The target is a DUF3127 domain-containing protein from Verrucomicrobiota, possibly one domain of a longer chain. Its binding site spans strands and adjoining loops, mixing aromatic side chains with polar and charged ones.

Target sequence: MYEMVGSVKLIEETQTFSSGFSKREFVITTEDKYPQDVKFEATKEKIEQVDRLKEGDHVKVSFNIRGNEYKGRYYVNLQAWKIENAGGEVSPSLDAAGGSSAPSGGGNLDDLEESPF

The starting design, a 77-residue minibinder, meets this site with two helices.

Starting sequence: SPVLMALHRELAAVSKKLTAAEVELMELREEQRRAPSGRIARAIKAQEGRIEELYKRYTDVYDRILAQREREAAAAQ

In silico complex, binder last:
Amino acid sequence: MYEMVGSVKLIEETQTFSSGFSKREFVITTEDKYPQDVKFEATKEKIEQVDRLKEGDHVKVSFNIRGNEYKGRYYVNLQAWKIENAGGEVSPSLDAAGGSSAPSGGGNLDDLEESPF
Amino acid sequence: SPVLMALHRELAAVSKKLTAAEVELMELREEQRRAPSGRIARAIKAQEGRIEELYKRYTDVYDRILAQREREAAAAQ
């Protein structure tokens, strides 16, 4: 069981298969000294949670790792099964209205590239 | 527990099939792009259906693992 906290960077369009099955991918940027962009996928019943996301949202993603070898190559997918707001629920105190409105609208990468190696 | 072990074995088997099916779909789509044919188009549609079935099975097994872990954690209290 894995969890990761970060800011939503990108929400991709829903992919719909010919049978009507759907998948939607999204990316979060981790909130540490050397941020990384991590892509997750959600399938049909979990897509509603992805649909409610906006860029900049601070979230906790619960996921599993699906990793396998096939024909000598290795493939990894991170499959989200729960997406929660990080830092609690909507209780916008009047003071917080000025302070919490954009946890990361500029959650740009630290500009050090997330090198694959 | 034997129940969790059986569920994890099933998850691993479905996981392996799902990865293989996804790679094969990618290969079919590349081939269709290079040399379109009705045979490849039908193979793509069939593979999409197989992937849907495998995704449904994968998520079902995974949800059952989570539920079983909750039951076993509660029983251990």
């Amino acid at each position: 069981m894995y969890e990761m906290v970060g800011s939503v960077k990108l929400i991709e369009e829903t992919q719909t298969f010919s049978s009507g099955f759907s998948k939607r991918e999204f990316v979060i940027t981790t909130e540490d000294k050397y941020p990384q962009d991590v892509k997750f996928e959600a399938t049909k019943e979990k897509i509603e949670q992805v649909d409610r996301l906006k860029e900049g949202d601070h979230v906790k993603v619960s996921f599993n790792i699906r990793g396998n070898e096939y024909k000598g190559r290795y493939y990894v997918n991170l499959q989200a099964w729960k997406i929660e707001n990080a830092g609690g629920e909507v209780s916008p105190s009047l003071d917080a209205a000025g302070g919490s409105s954009a946890p990361s609208g500029g959650g740009n990468l630290d500009d050090l590239e997330e090198s694959p190696f | 527990s034997p129940v969790l072990m059986a569920l994890h074995r099933e998850l691993a088997a479905v996981s392996k099939k799902l990865t293989a099916a996804e790679v094969e779909l990618m290969e079919l789509r590349e081939e269709q792009r290079r040399a379109p044919s009705g045979r490849i188009a039908r193979a793509i549609k069939a593979q999409e259906g197989r992937i849907e079935e495998l995704y449904k099975r994968y998520t079902d097994v995974y949800d059952r693992i989570l539920a079983q872990r909750e039951r076993e954690a509660a029983a251990a209290q």

All structures and binding outcomes here are computed, so experiments might show something different. Each trial mutates the template, meaning the best design so far.

## Trial 1

Problem: Estimate whether Glu22 to Asp improves, impairs, or maintains binding.

Solution: It likely impairs binding. On helix 1, Glu22 forms a salt bridge with target Arg66. The shorter Asp hardly reaches that arginine, and binder Thr19 loses its hydrogen bond to it, suggesting that reach matters here.

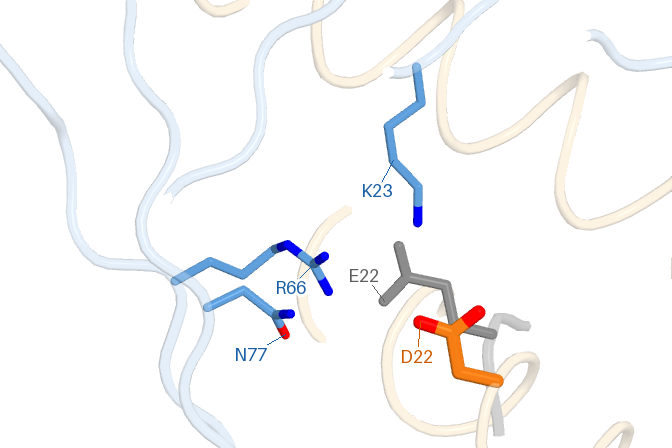
Glu22 to Asp, with the old side chain gray, the new one orange, and target Lys23, Arg66 and Asn77 blue. Here and below, any dashes link polar atoms that lie close in one sampled model; only those that persist from model to model count as bonds in the text.

## Trial 2

Problem: Do Ser15 to His and Tyr55 to Gln make this a weaker binder?

Solution: Yes, it is predicted to be far weaker. Ser15, on helix 1, hydrogen-bonds to target Asn68 and rests against Arg66. Tyr55, on helix 2, contacts target Phe21 and Thr43 and hydrogen-bonds to Glu41 and Arg66. The variant cannot be placed reliably, so its contacts are unknown and neither mutation can be singled out.

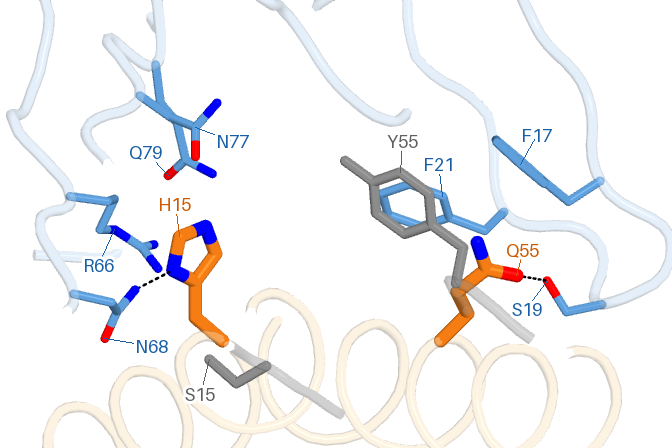
Ser15 to His and Tyr55 to Gln, with target residues including Phe21, Arg66 and Asn68.

## Trial 3

Problem: Can I order Ile51 to Arg without worrying about losing binding?

Solution: Binding is expected to hold steady. On helix 2, Ile51 lies against target Phe17. Arg gives up that contact and brings positive charge near target Lys23, and the binder shifts. The contacts do not explain why this is tolerated.

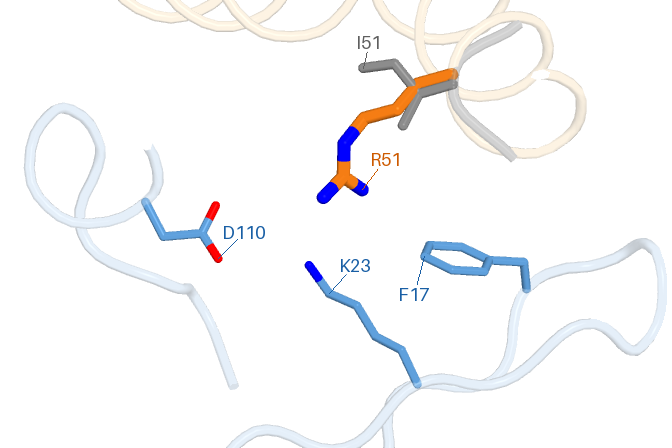
Ile51 to Arg near target Phe17, Lys23 and Asp110, with the old binder overlaid on the new pose.

## Trial 4

Problem: Is complex formation favoured or disfavoured by Glu48 to Asp?

Solution: Neither; predicted binding is about the same. The shorter helix 2 side chain still touches target Phe17 but loses its hydrogen bonds to Ser18. Those loop contacts appear dispensable, perhaps because water readily replaces them.

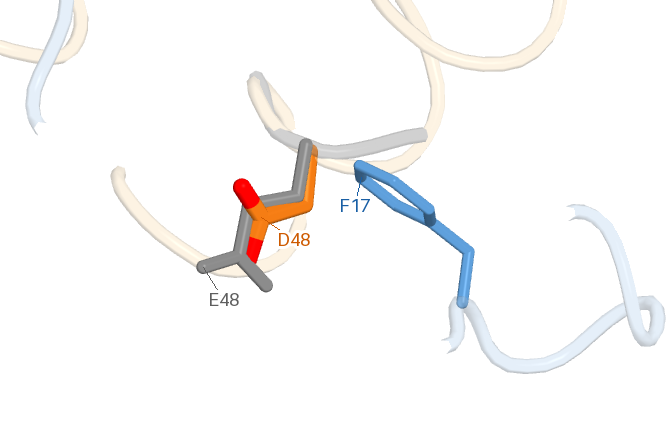
Glu48 to Asp beside target Phe17.

## Trial 5

Problem: Estimate whether Glu22 to Asp with Tyr55 to Val improves, impairs, or maintains binding.

Solution: The pair likely impairs it. Val55 keeps the packing against target Phe21 and Thr43 but lacks tyrosine's hydrogen bonds. Asp22 retains the salt bridge to target Arg66 this time, yet binder Thr19 again loses its bond to that residue. Asp22 was unfavourable alone, so Val55 need not be responsible.

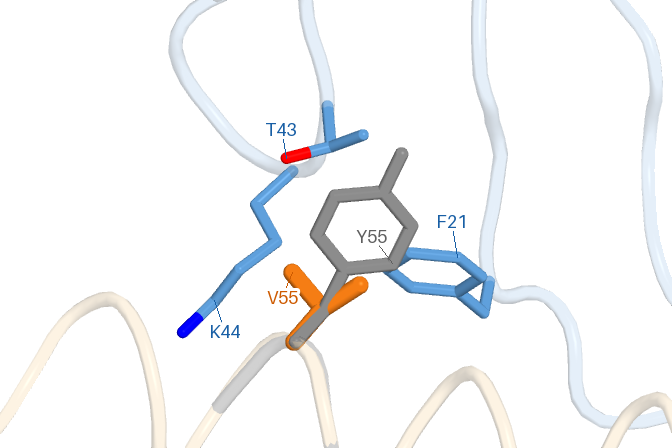
Tyr55 to Val near target Phe21, Thr43 and Lys44.

## Trial 6

Problem: Do Ser15 to Ile and Ala20 to Trp weaken binding?

Solution: Yes, predicted binding falls sharply, and no dependable binding arrangement emerges. In the template, these small helix 1 residues sit against target Asn68 and Tyr70, respectively. Ile lacks serine's hydroxyl, and either larger side chain could crowd the strand.

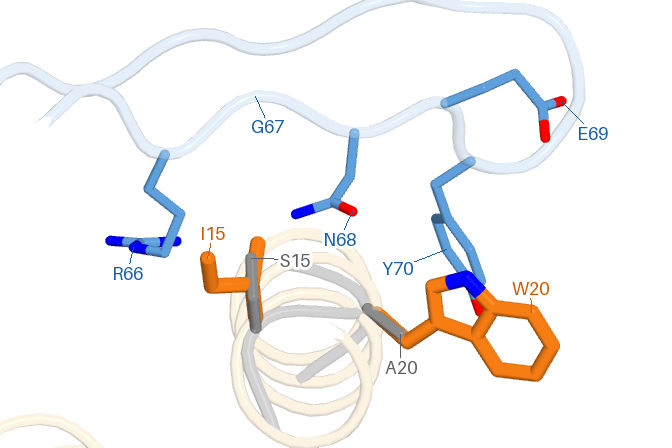
Ser15 to Ile and Ala20 to Trp, overlaid on the template's pose near target Arg66, Asn68 and Tyr70.

## Trial 7

Problem: Can I order Thr19 to Tyr with Tyr62 to Val and expect to keep binding?

Solution: No, binding is predicted to drop steeply. Thr19, on helix 1, hydrogen-bonds to target Arg66 and Asn68, while Tyr62, on helix 2, lies against target Asn64 and Trp81. The variant's placement is uncertain, but crowding at position 19 and lost packing at 62 are both plausible causes.

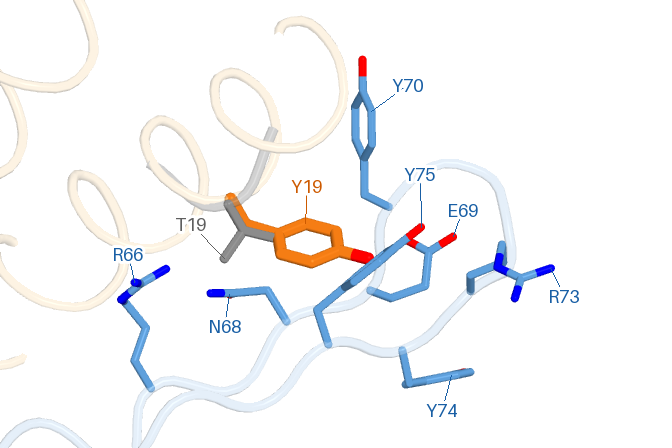
Thr19 to Tyr, overlaid on the template's pose near target Arg66, Asn68 and Tyr75.

## Trial 8

Problem: Does Lys45 to His favour or disfavour complex formation?

Solution: Neither, according to the prediction. Lys45, on helix 2, leans on target Ser18, whereas His finds no lasting partner. Binder Ile51 also leaves target Phe17. This edge of the interface seems forgiving.

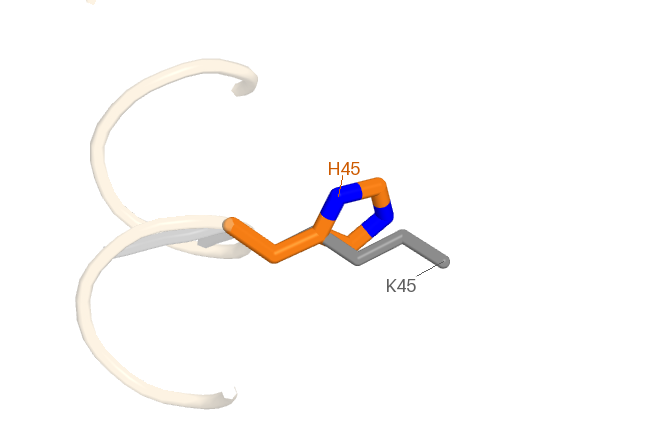
Lys45 to His, with no target residue close enough to draw.

## Trial 9

Problem: Estimate whether Glu52 to Asp improves, impairs, or maintains binding.

Solution: It likely maintains binding. On helix 2, Asp preserves the charge, the hydrogen bond to target Ser19 and the contact with Phe21. Binder Leu66 and Arg69 now touch target Pro116, without evident benefit.

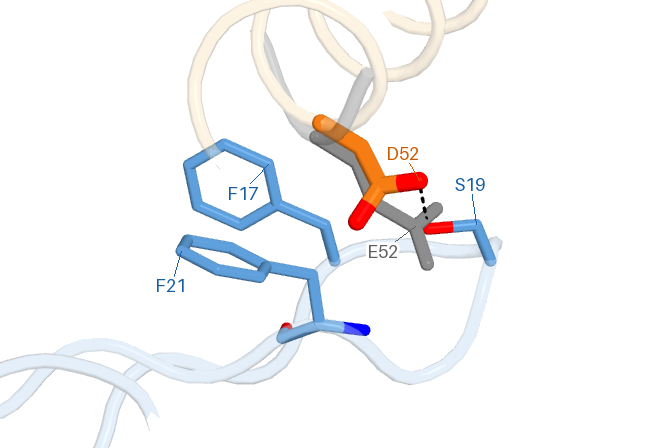
Glu52 to Asp near target Phe17, Ser19 and Phe21.

## Trial 10

Problem: Do Lys45 to Gln and Tyr55 to Ser make this a weaker binder?

Solution: No, predicted binding is essentially unchanged. Gln45 only grazes target Ser18. Ser55 still touches target Phe21 but gives up the contacts with Thr43, Glu41 and Arg66. Tyr55 therefore seems unnecessary, which casts suspicion on His15 in trial 2.

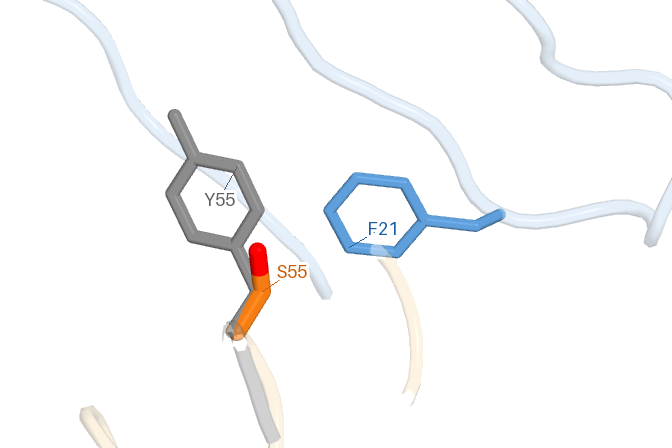
Tyr55 to Ser beside target Phe21.

## Trial 11

Problem: Can I order Glu24 to Asp with Tyr55 to Asp without sacrificing binding?

Solution: Yes, binding is predicted to improve. Asp24, on helix 1, keeps the hydrogen bond and packing with target Tyr70 and adds a salt bridge to Lys71. Asp55 stays against target Phe21 and trades tyrosine's other contacts for a salt bridge to Lys44. Pairing acids with these loop lysines probably helps, though their shares cannot be separated. Both mutations enter the template.

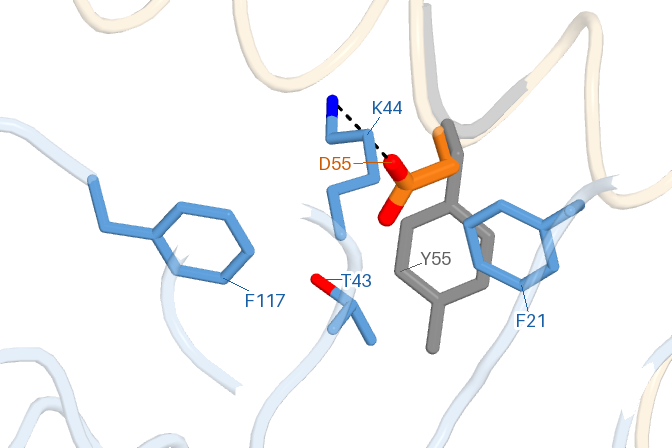
Tyr55 to Asp near target Phe21, Thr43, Lys44 and Phe117.

## Trial 12

Problem: Is complex formation favoured or disfavoured by Asp24 to Met?

Solution: It is predicted to be disfavoured, so Asp24 stays. Met still rests on target Tyr70 but loses the hydrogen bond to it and the salt bridge to Lys71. Binder Glu27 loses its bridge to that lysine too. Packing alone appears insufficient here.

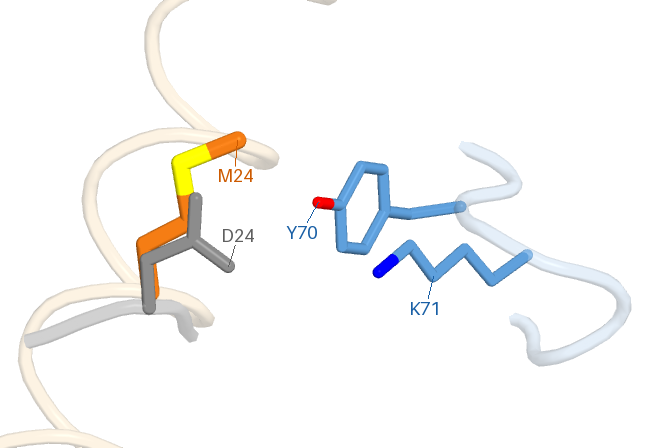
Asp24 to Met beside target Tyr70 and Lys71.

## Trial 13

Problem: Estimate the effect on binding of Glu52 to His with Tyr62 to Phe.

Solution: Binding likely improves. His52 keeps the hydrogen bond to target Ser19 and the contact with Phe21, and now packs against Ser19 too. In the current template Tyr62 touches target Phe117, whereas Phe62 settles against target Met1, Asn64 and Trp81. Binder Leu66 also reaches target Met1. Better packing at either site could explain the gain, and both mutations are carried forward.

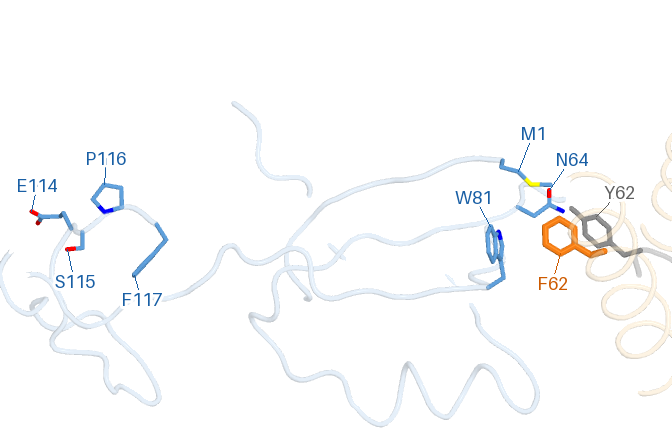
Tyr62 to Phe, with target residues including Met1, Asn64, Trp81 and Phe117.

## Trial 14

Problem: Do Thr19 to Ile and Leu25 to Phe weaken binding?

Solution: Yes, modelled binding is much weaker. On helix 1, Phe25 keeps leucine's contact with target Phe17 and adds Phe117. Ile19 still lies against target Asn68 and Tyr75 but lacks the hydroxyl that bonded to Arg66 and Asn68. Binder Ser15 also loses its bonds to target Asn68. That broken polar network is the likelier cause, although Phe25 may contribute.

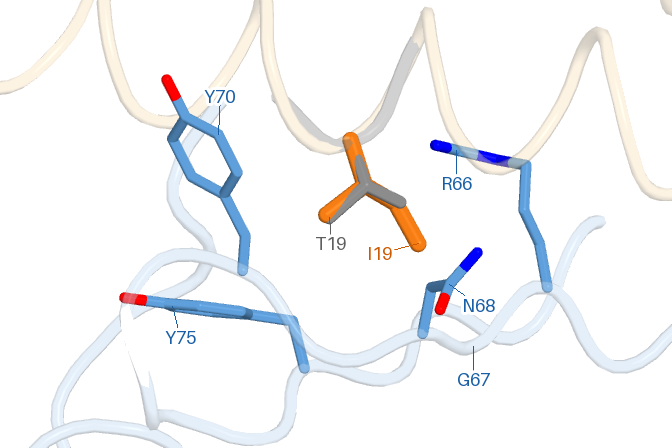
Thr19 to Ile near target Arg66, Gly67, Asn68, Tyr70 and Tyr75.

## Trial 15

Problem: Can I order Lys56 to Asn without worrying about losing binding?

Solution: Yes, binding is expected to strengthen. Lys56, on helix 2, only brushes target Lys44. Asn hydrogen-bonds to it, as now do binder Thr59 and the backbone of Asp55. Removing a positive charge plausibly lets the target's lysine settle among these partners. Asn56 joins the template.

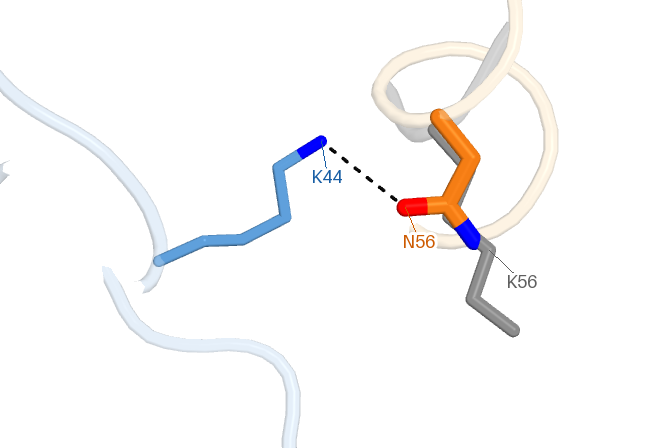
Lys56 to Asn beside target Lys44.

## Trial 16

Problem: Is complex formation favoured or disfavoured by Asp24 to Phe with Tyr58 to Asp?

Solution: It is disfavoured in the prediction, and the template stands. Phe24 loses hold of target Tyr70 and Lys71, and binder Glu27 again loses its salt bridge. On helix 2, Asp58 hydrogen-bonds to target Gln79 but gives up tyrosine's bond to Asn64 and packing against Arg66 and Gln79. Binder Thr19 also loses its bond to target Arg66. Either mutation could be costly.

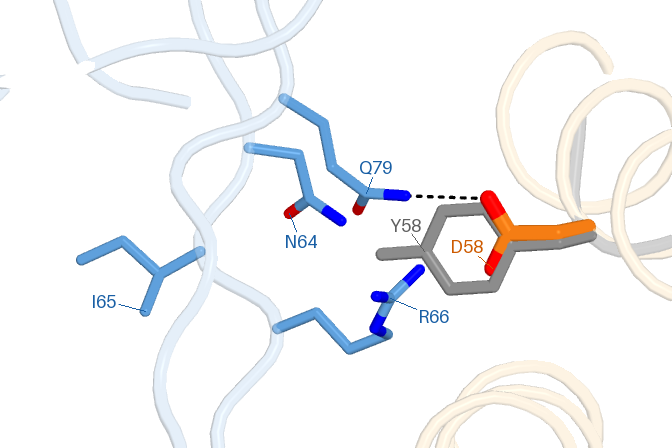
Tyr58 to Asp near target Asn64, Ile65, Arg66 and Gln79.

## The best design and what the target wants

The best design is the template from trial 15, predicted to bind far better than the start. It carries Glu24 to Asp, Glu52 to His, Tyr55 to Asp, Lys56 to Asn and Tyr62 to Phe.

Final sequence: SPVLMALHRELAAVSKKLTAAEVDLMELREEQRRAPSGRIARAIKAQEGRIHELDNRYTDVFDRILAQREREAAAAQ

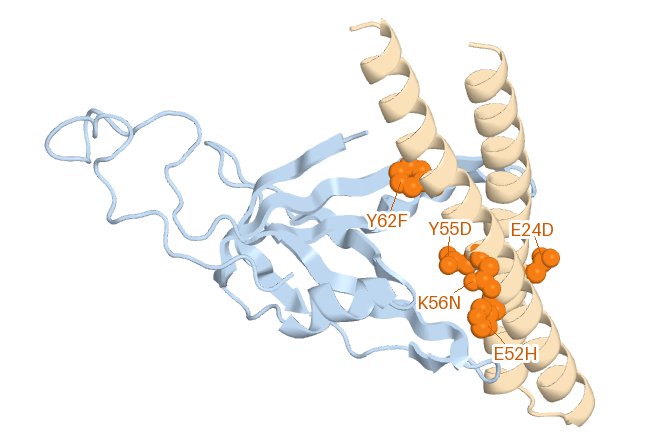
The final complex, with the target pale blue, the binder pale orange, and side chains that differ from the start as orange spheres.

On helix 1, the predictions favour small hydroxyl-bearing residues, Ser15 and Thr19, against target Arg66 and Asn68, supported by the long acidic side chain of binder Glu22. They also favour acids at binder positions 24 and 27, facing target Lys71.

On helix 2, they favour Asp55 and neutral, polar Asn56 around target Lys44. The best design also uses rings for packing: His52 on target Ser19 and Phe21, Tyr58 on target Arg66 and Gln79, and Phe62 on target Met1 and Trp81, though none was tested in isolation. Binder positions 45, 48 and 51 tolerate the substitutions tried.

The predictions argue against shortening Glu22, making position 24 hydrophobic, or leaving lysine at 56. Above all, they discourage bulky replacements for Ser15 or Thr19, a feature shared by all the paired mutations with the largest predicted losses.